# A helical minibinder against a CBS domain protein

The target is a CBS domain protein from Archangiaceae.

Target sequence: MLTPERTDMKTIRDVMTRDVEGIDAHAPLVRAAEAMRRLGVRELPVCDGGRVVGLVTDRDLVVRGVAMGHDPRTSRLSSVMTEDVEWLRPDTRLDEAAKRLRNGAARHLVVDEEGTLLGSVSWKELEAGRDEHGNASGFLPAMLPIK

The starting binder has 68 residues: SRGVALASMEILEITYAGEEAEYLKLLEEERKAGGNASPELIDKIADHKQFLKDAKPLYPFWSAEAAQ

Modelled complex:
């Protein structure tokens, strides 16, 4: 159990969800869909050799996979995933993260400097961690620019 | 082939369920906003609506392929 600290010094590490599961970049599309259903999520971190290499959504599986004629049993997640995604570091302060998330995706991945998946955070979790001291801006979650 | 079709339908079913649930959630948010919905919310609603429309023919296509 963590001892409460001053909230103006809180970081992503303090509020992030550690129970996050990635999927292998070489796995077939259908395995990602099955994992999404099992976990109740609409996106998964994609990993290769223990490092996060991208993000895949259920929409990606449809638009970039099924709609393009891919065989979902053999086509690999690396062929449909988004690679250019902005990651958060665990040491990022909550106030700094809040500025970035105003225009970002609903959920962000947290990685260490080696690219290892540590967790994820949503603006709701970020906002809850900030509300203890009244610093929340009340901003809406926004998609991270992915391009 | 039948295997491709069945796997494709599984992905479509999972995605449709998620998209439809989110679309309905966003429509409820719009209703609660009472004409003050943000441009971002309006854009999200339109995006989900467009996705559901664009994806609609994929399932019947693969269902027919699975029957062969």
């Amino acid at each position: 159990m963590l001892t409460p600290e001053r909230t103006d010094m809180k970081t992503i590490r303090d509020v992030m969800t550690r129970d996050v599961e990635g999927i292998d970049a070489h796995a077939p599309l259908v395995r990602a869909a099955e994992a999404m259903r099992r976990l109740g999520v609409r996106e998964l971190p994609v990993c290769d050799g223990g490092r996060v290499v991208g993000l895949v959504t259920d929409r990606d599986l449809v638009v970039r996979g099924v709609a393009m004629g891919h065989d979902p049993r053999t086509s690999r997640l690396s062929s449909v995933m988004t690679e250019d995604v902005e990651w958060l570091r665990p040491d990022t302060r909550l106030d700094e993260a809040a500025k970035r998330l105003r225009n970002g995706a609903a959920r962000h991945l947290v990685v260490d400097e080696e690219g290892t998946l540590l967790g994820s955070v949503s603006w709701k979790e970020l906002e809850a961690g900030r509300d203890e001291h009244g610093n929340a801006s009340g901003f809406l979650p926004a998609m991270l620019p992915i391009k | 082939s039948r295997g491709v079709a069945l796997a494709s339908m599984e992905i479509l079913e999972i995605t449709y369920a998620g998209e439809e649930a989110e679309y309905l959630k966003l429509l409820e948010e719009e209703r609660k906003a009472g004409g003050n919905a943000s441009p971002e919310l309006i854009d999200k609603i339109a995006d989900h609506k467009q996705f559901l429309k664009d994806a609609k023919p994929l399932y019947p296509f693969w269902s027919a392929e699975a029957a062969q």

The binder meets the target with two helices. Along the first, Ala7, Ser8, Ile11, Leu12 and Ile14 cover a largely nonpolar target surface that includes Val30, Ala33, Val62, Val66 and Pro72. Further along, binder Thr15 touches target Asp58, and binder Glu19 pairs with target Arg42 and Arg59. The second helix brings Asp47, His48 and Phe51 to that same Arg59, and Trp62 to target Val66.

Nothing here was tested at the bench: structures and binding effects all come from a model. Each design carries replacements in the binder and is compared with the reference, the best design up to that point.

## Design 1: T15R/F51L

With T15R/F51L, predicted binding is weaker. Binder Thr15 hydrogen-bonds to the backbone of target Asp58; arginine loses that bond and brings positive charge near target Arg42 and Arg59. Leu51 gives up the phenylalanine's contacts with target Arg59, Val62 and Val63, and the binder shifts. Either replacement could be responsible.

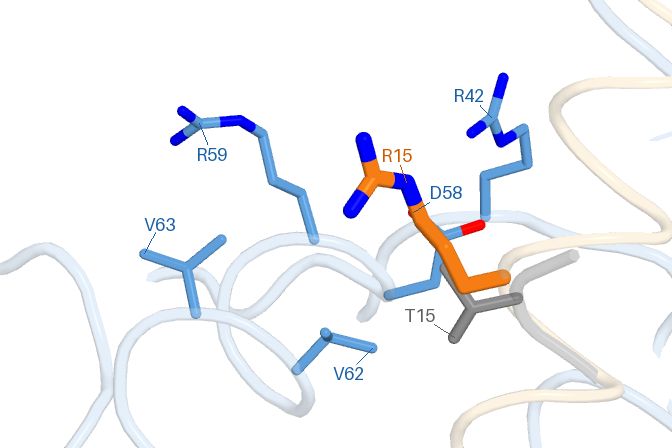
T15R beside target Arg42, Asp58, Arg59, Val62 and Val63, with the old side chain gray, the new one orange and the target's residues blue. The close-ups each come from a single predicted structure, whose polar contacts are dashed; the description keeps to bonds found in a majority of the models.

## Design 2: E19Q/H48Q

E19Q/H48Q is predicted to be neutral. Gln19 exchanges salt bridges to target Arg42 and Arg59 for a hydrogen bond to Asp58, while Gln48 preserves the histidine's bond to Arg59. Binder Glu22 now pairs with target Arg42, perhaps compensating. The reference stays.

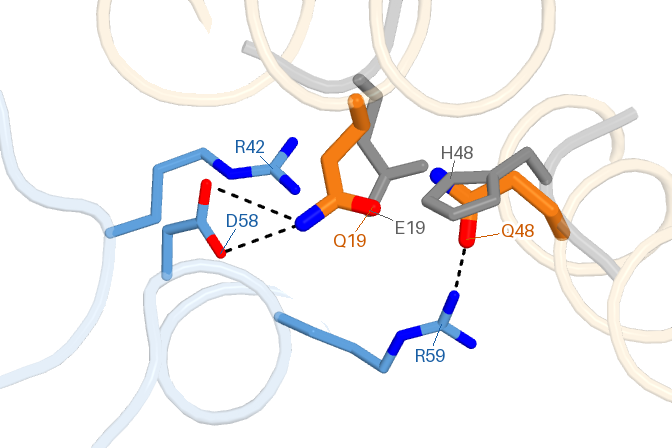
E19Q/H48Q with target Arg42, Asp58 and Arg59.

## Design 3: T15I/F51I

The calculation strongly disfavors T15I/F51I. The model cannot place this binder reliably, so there are no new contacts to interpret. Both original side chains touch target Val62, and either replacement might upset the fit there.

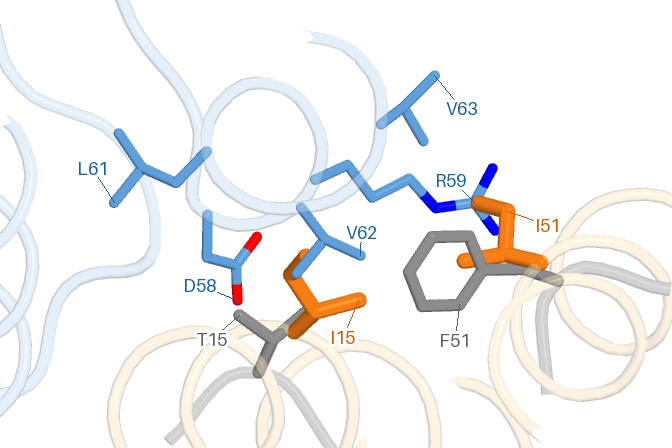
T15I/F51I laid onto the reference pose, near target Asp58, Arg59, Leu61, Val62 and Val63.

## Design 4: A7V

A7V makes the modelled interaction much weaker. Valine keeps the alanine's contacts with target Pro72 and Arg73 and adds Val30, but binder Ile11 loses target Leu29 and Val66. The branched side chain probably crowds a snug site, at its neighbor's expense.

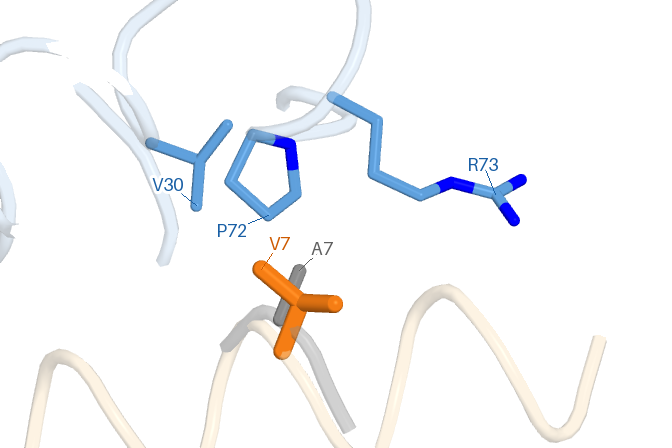
A7V among target Val30, Pro72 and Arg73.

## Design 5: E40T/F51D

Predicted binding is sharply reduced by E40T/F51D. Binder position 40 has no lasting target contact as either residue. Asp51 gains a salt bridge to target Arg59 but abandons Val62 and Val63, and binder Glu19 loses its own bridge to that arginine. The new ion pair seems a poor substitute for aromatic packing, although E40T may contribute.

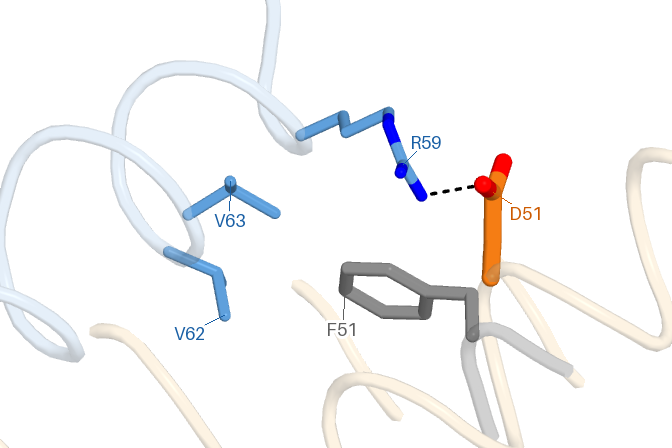
F51D facing target Arg59, Val62 and Val63.

## Design 6: D47E

D47E is predicted to be highly deleterious. Binder Asp47 holds target Arg59 through a salt bridge and a backbone hydrogen bond, and glutamate retains neither. The charge is the same, so the extra methylene presumably spoils the geometry.

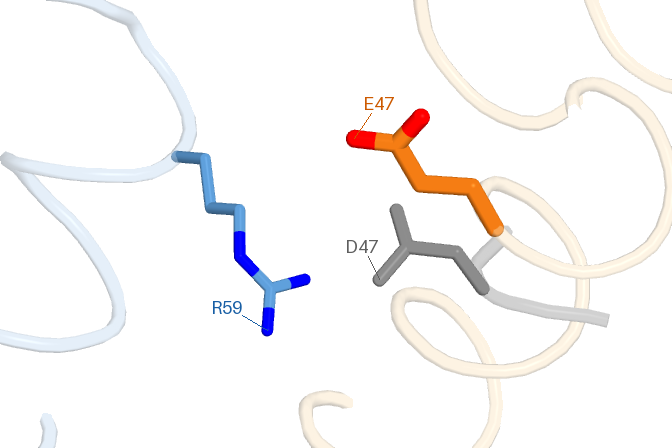
D47E next to target Arg59.

## Design 7: E40V/W62Y

E40V/W62Y leaves predicted binding essentially unchanged. Neither residue at binder position 40 engages the target consistently. Tyr62 rests against target Val66, as tryptophan does, and adds a hydrogen bond to its backbone. The pair brings no net gain and is not kept.

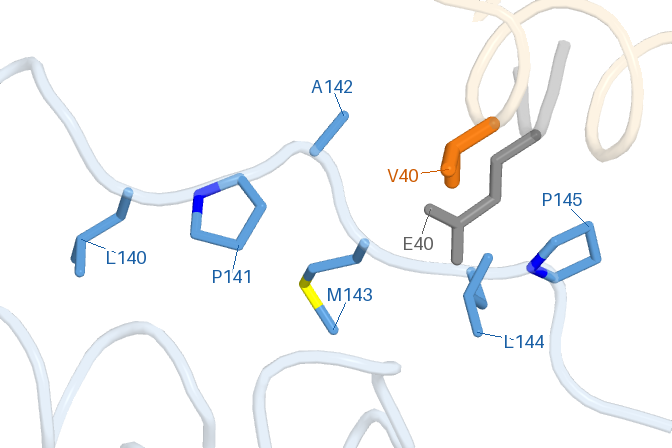
E40V with the target stretch from Leu140 to Pro145.

## Design 8: E19D/S38I

For E19D/S38I, predicted binding is far weaker. Asp19 still bridges target Arg42 and Arg59, though binder Thr15 loses its bond to the target Asp58 backbone. Position 38, in a binder loop, makes no stable target contact before or after. These modest changes do not explain so large a drop.

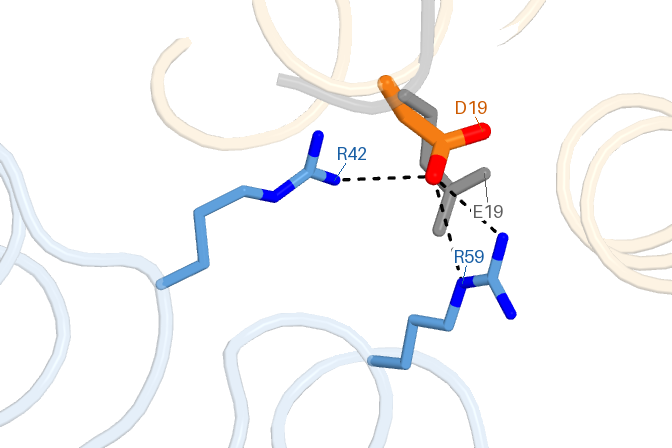
E19D with target Arg42 and Arg59.

## Design 9: G3I/H48Y

G3I/H48Y is heavily disfavored by the calculation. In the reference, binder Gly3 grazes target Arg73 and binder His48 hydrogen-bonds to target Arg59. Both replacements add bulk, but without a dependable model of the complex the cause remains open.

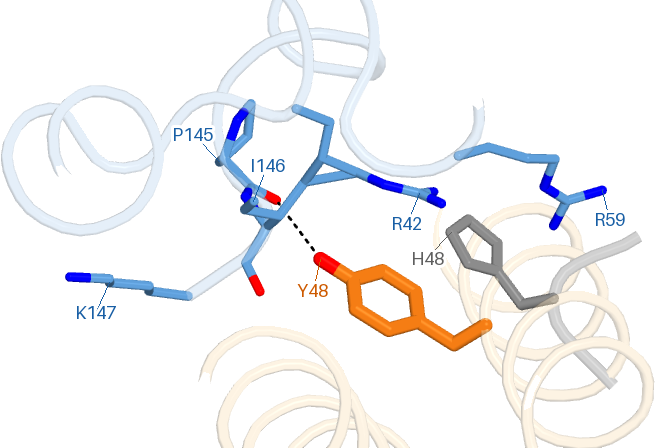
H48Y near target Arg42, Arg59, Pro145, Ile146 and Lys147.

## Design 10: V4Q/W62Y

With V4Q/W62Y, the modelled interaction gets stronger. Gln4 keeps the valine's contact with target Asp71 and reaches the backbone of Gly69 with a hydrogen bond. Tyr62 again bonds to the target Val66 backbone. Design 7 suggests that the glutamine matters, but neither replacement is tested alone. This becomes the reference.

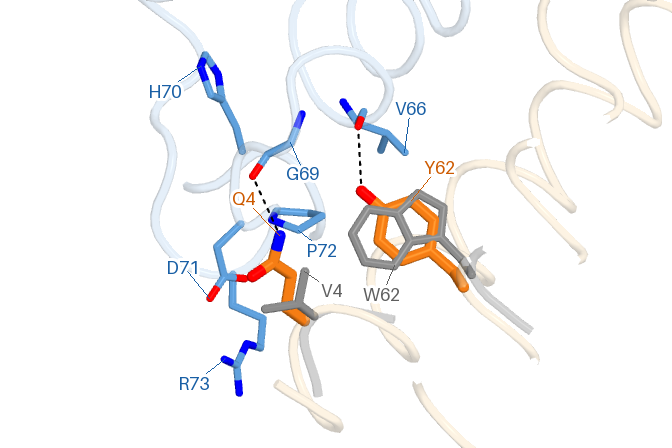
V4Q/W62Y around target Val66 and the loop from Gly69 to Arg73.

## Design 11: H48Y

On its own, H48Y is predicted to be neutral and is not adopted. The binder's hydrogen bond moves from target Arg59 to Arg42, apparently an even trade. This casts suspicion on G3I in design 9, although the reference has since changed.

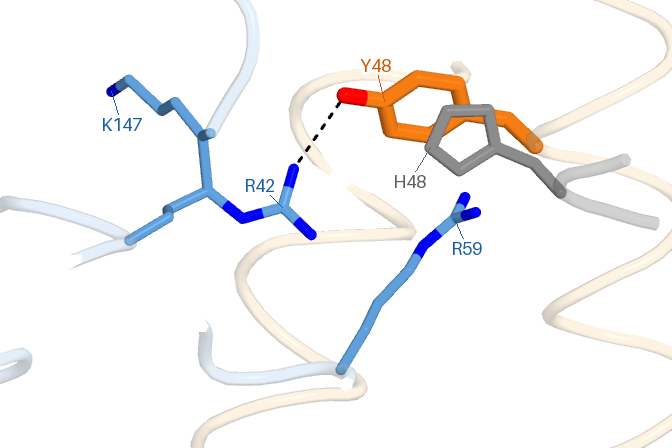
H48Y with target Arg42, Arg59 and Lys147.

## Design 12: T15V

Predicted binding is improved by T15V. Valine has nearly the shape of threonine and still touches target Asp58 and Val62, without the backbone hydrogen bond. Binder Ile11 meanwhile gains target Ala33 and loses Leu61. A compact nonpolar group beside target Val62 appears to be worth more than the hydroxyl. T15V joins the reference.

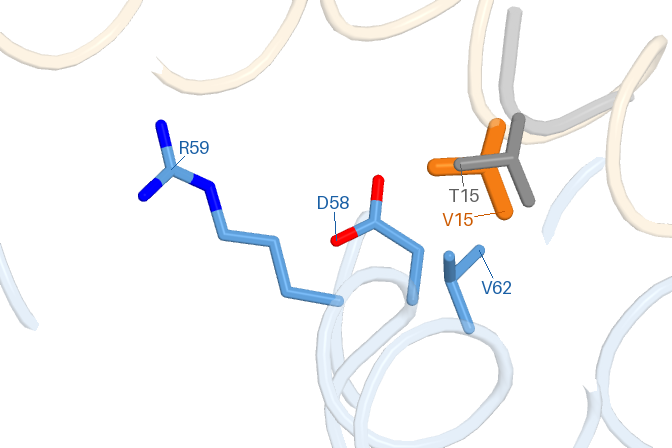
T15V against target Asp58, Arg59 and Val62.

## Design 13: F51L

F51L greatly weakens the modelled interaction. Leucine still touches target Arg59 but no longer reaches Val62, and other contacts loosen, including that of binder Ile11 with target Val30. The broad aromatic ring probably helps seat the whole binder, consistent with the predicted losses in designs 1, 3 and 5.

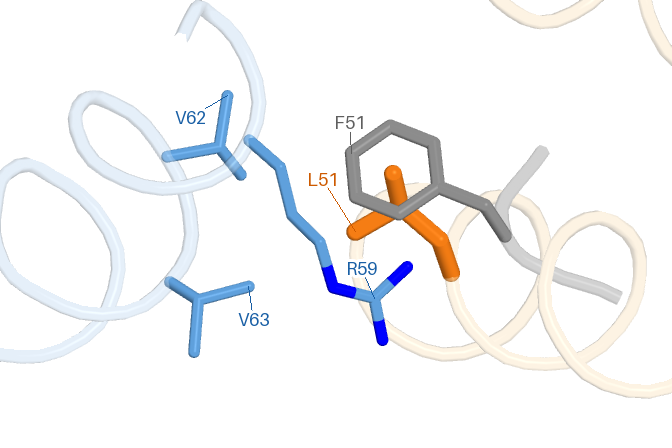
F51L opposite target Arg59, Val62 and Val63.

## Design 14: A7V/E22W

The calculation disfavors A7V/E22W. Val7 again adds target Val30 to the alanine's contacts. Trp22 lies against target Arg42 and Pro141, where glutamate only brushes the arginine, while binder Glu19 loses its packing with that arginine. Given design 4, Val7 is the likelier liability.

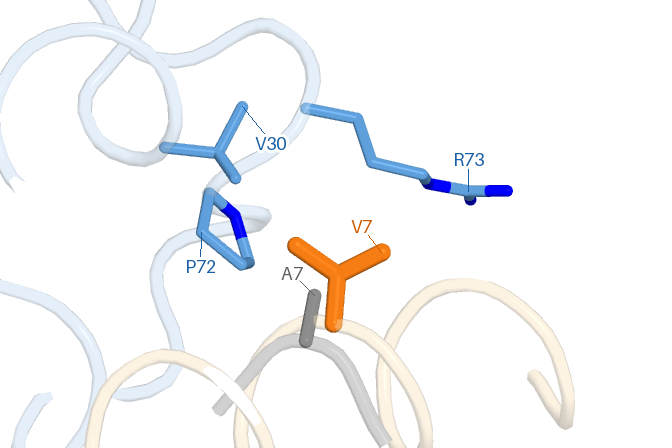
A7V beside target Val30, Pro72 and Arg73.

## Design 15: S8N

S8N makes no appreciable difference to predicted binding. Asparagine preserves the serine's contact with target Val66 and extends to Pro72, but forms no new hydrogen bond. The site evidently has room for it, and the reference keeps serine.

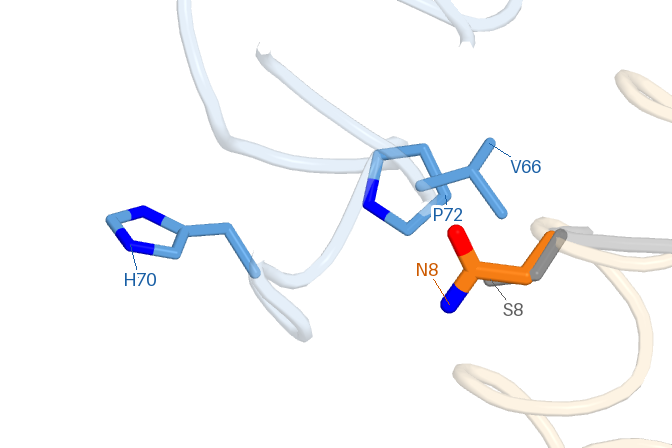
S8N near target Val66, His70 and Pro72.

## Design 16: E19D/H48Y

E19D/H48Y is predicted to be deleterious. Asp19 keeps the salt bridge to target Arg59, loses the one to Arg42, and remains near the like-charged Asp58. Tyr48 hydrogen-bonds to target Arg42, which histidine hardly reaches. That bond may not repay the lost ion pair.

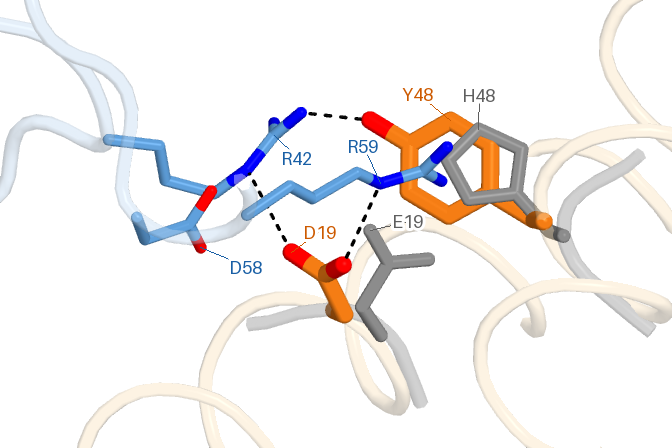
E19D/H48Y with target Arg42, Asp58 and Arg59.

## Design 17: G18A/E19D

With G18A/E19D, predicted binding is about the same. Ala18, like glycine, only skims target Arg42, and also brushes Asp58. Here Asp19 bridges both target arginines and avoids Asp58. Aspartate therefore seems tolerable in some settings, and the reference stands.

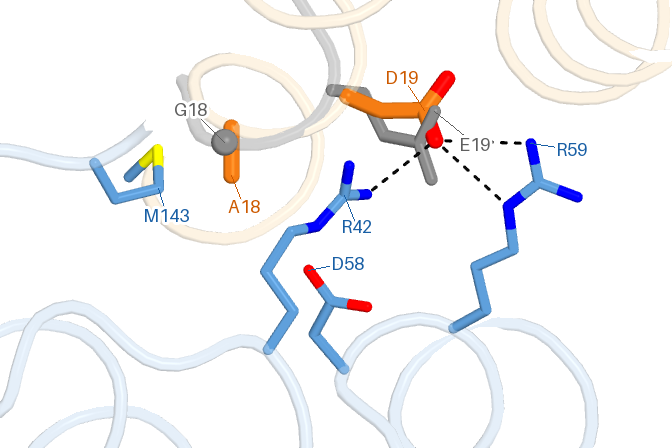
G18A/E19D near target Arg42, Asp58, Arg59 and Met143.

## What the target asks of a binder

The best is design 12, which carries V4Q/T15V/W62Y. Its interface is modelled with confidence, and its predicted binding is stronger than that of the starting design.

Final sequence: SRGQALASMEILEIVYAGEEAEYLKLLEEERKAGGNASPELIDKIADHKQFLKDAKPLYPFYSAEAAQ

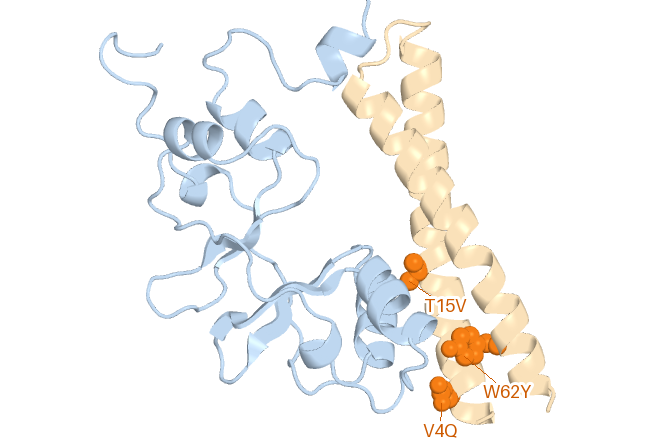
The final complex, with the target pale blue, the binder pale orange and the side chains that differ from the start as orange spheres.

The predictions favor a close, nonpolar fit over the target's helices. Binder Ile11, Leu12 and Ile14 supply much of it, though they are never varied. Alanine suits binder position 7, valine suits 15, and phenylalanine at 51 spans target Arg59 and Val62. At the edge, binder Gln4 and Tyr62 are favored as a pair, each hydrogen-bonding to target backbone.

The target's arginines call for well-placed acids. The calculation prefers aspartate at binder position 47 for target Arg59. Binder Glu19 serves both Arg42 and Arg59, although glutamine or aspartate can match it in some combinations. Binder positions 8 and 48 accept the single replacements tried.

The predictions argue against enlarging binder Ala7, lengthening Asp47 or removing the ring at 51. Arginine and isoleucine at 15 are doubtful, though each is seen only alongside a replacement of Phe51. An added contact is of little use here if it unsettles the packing around it.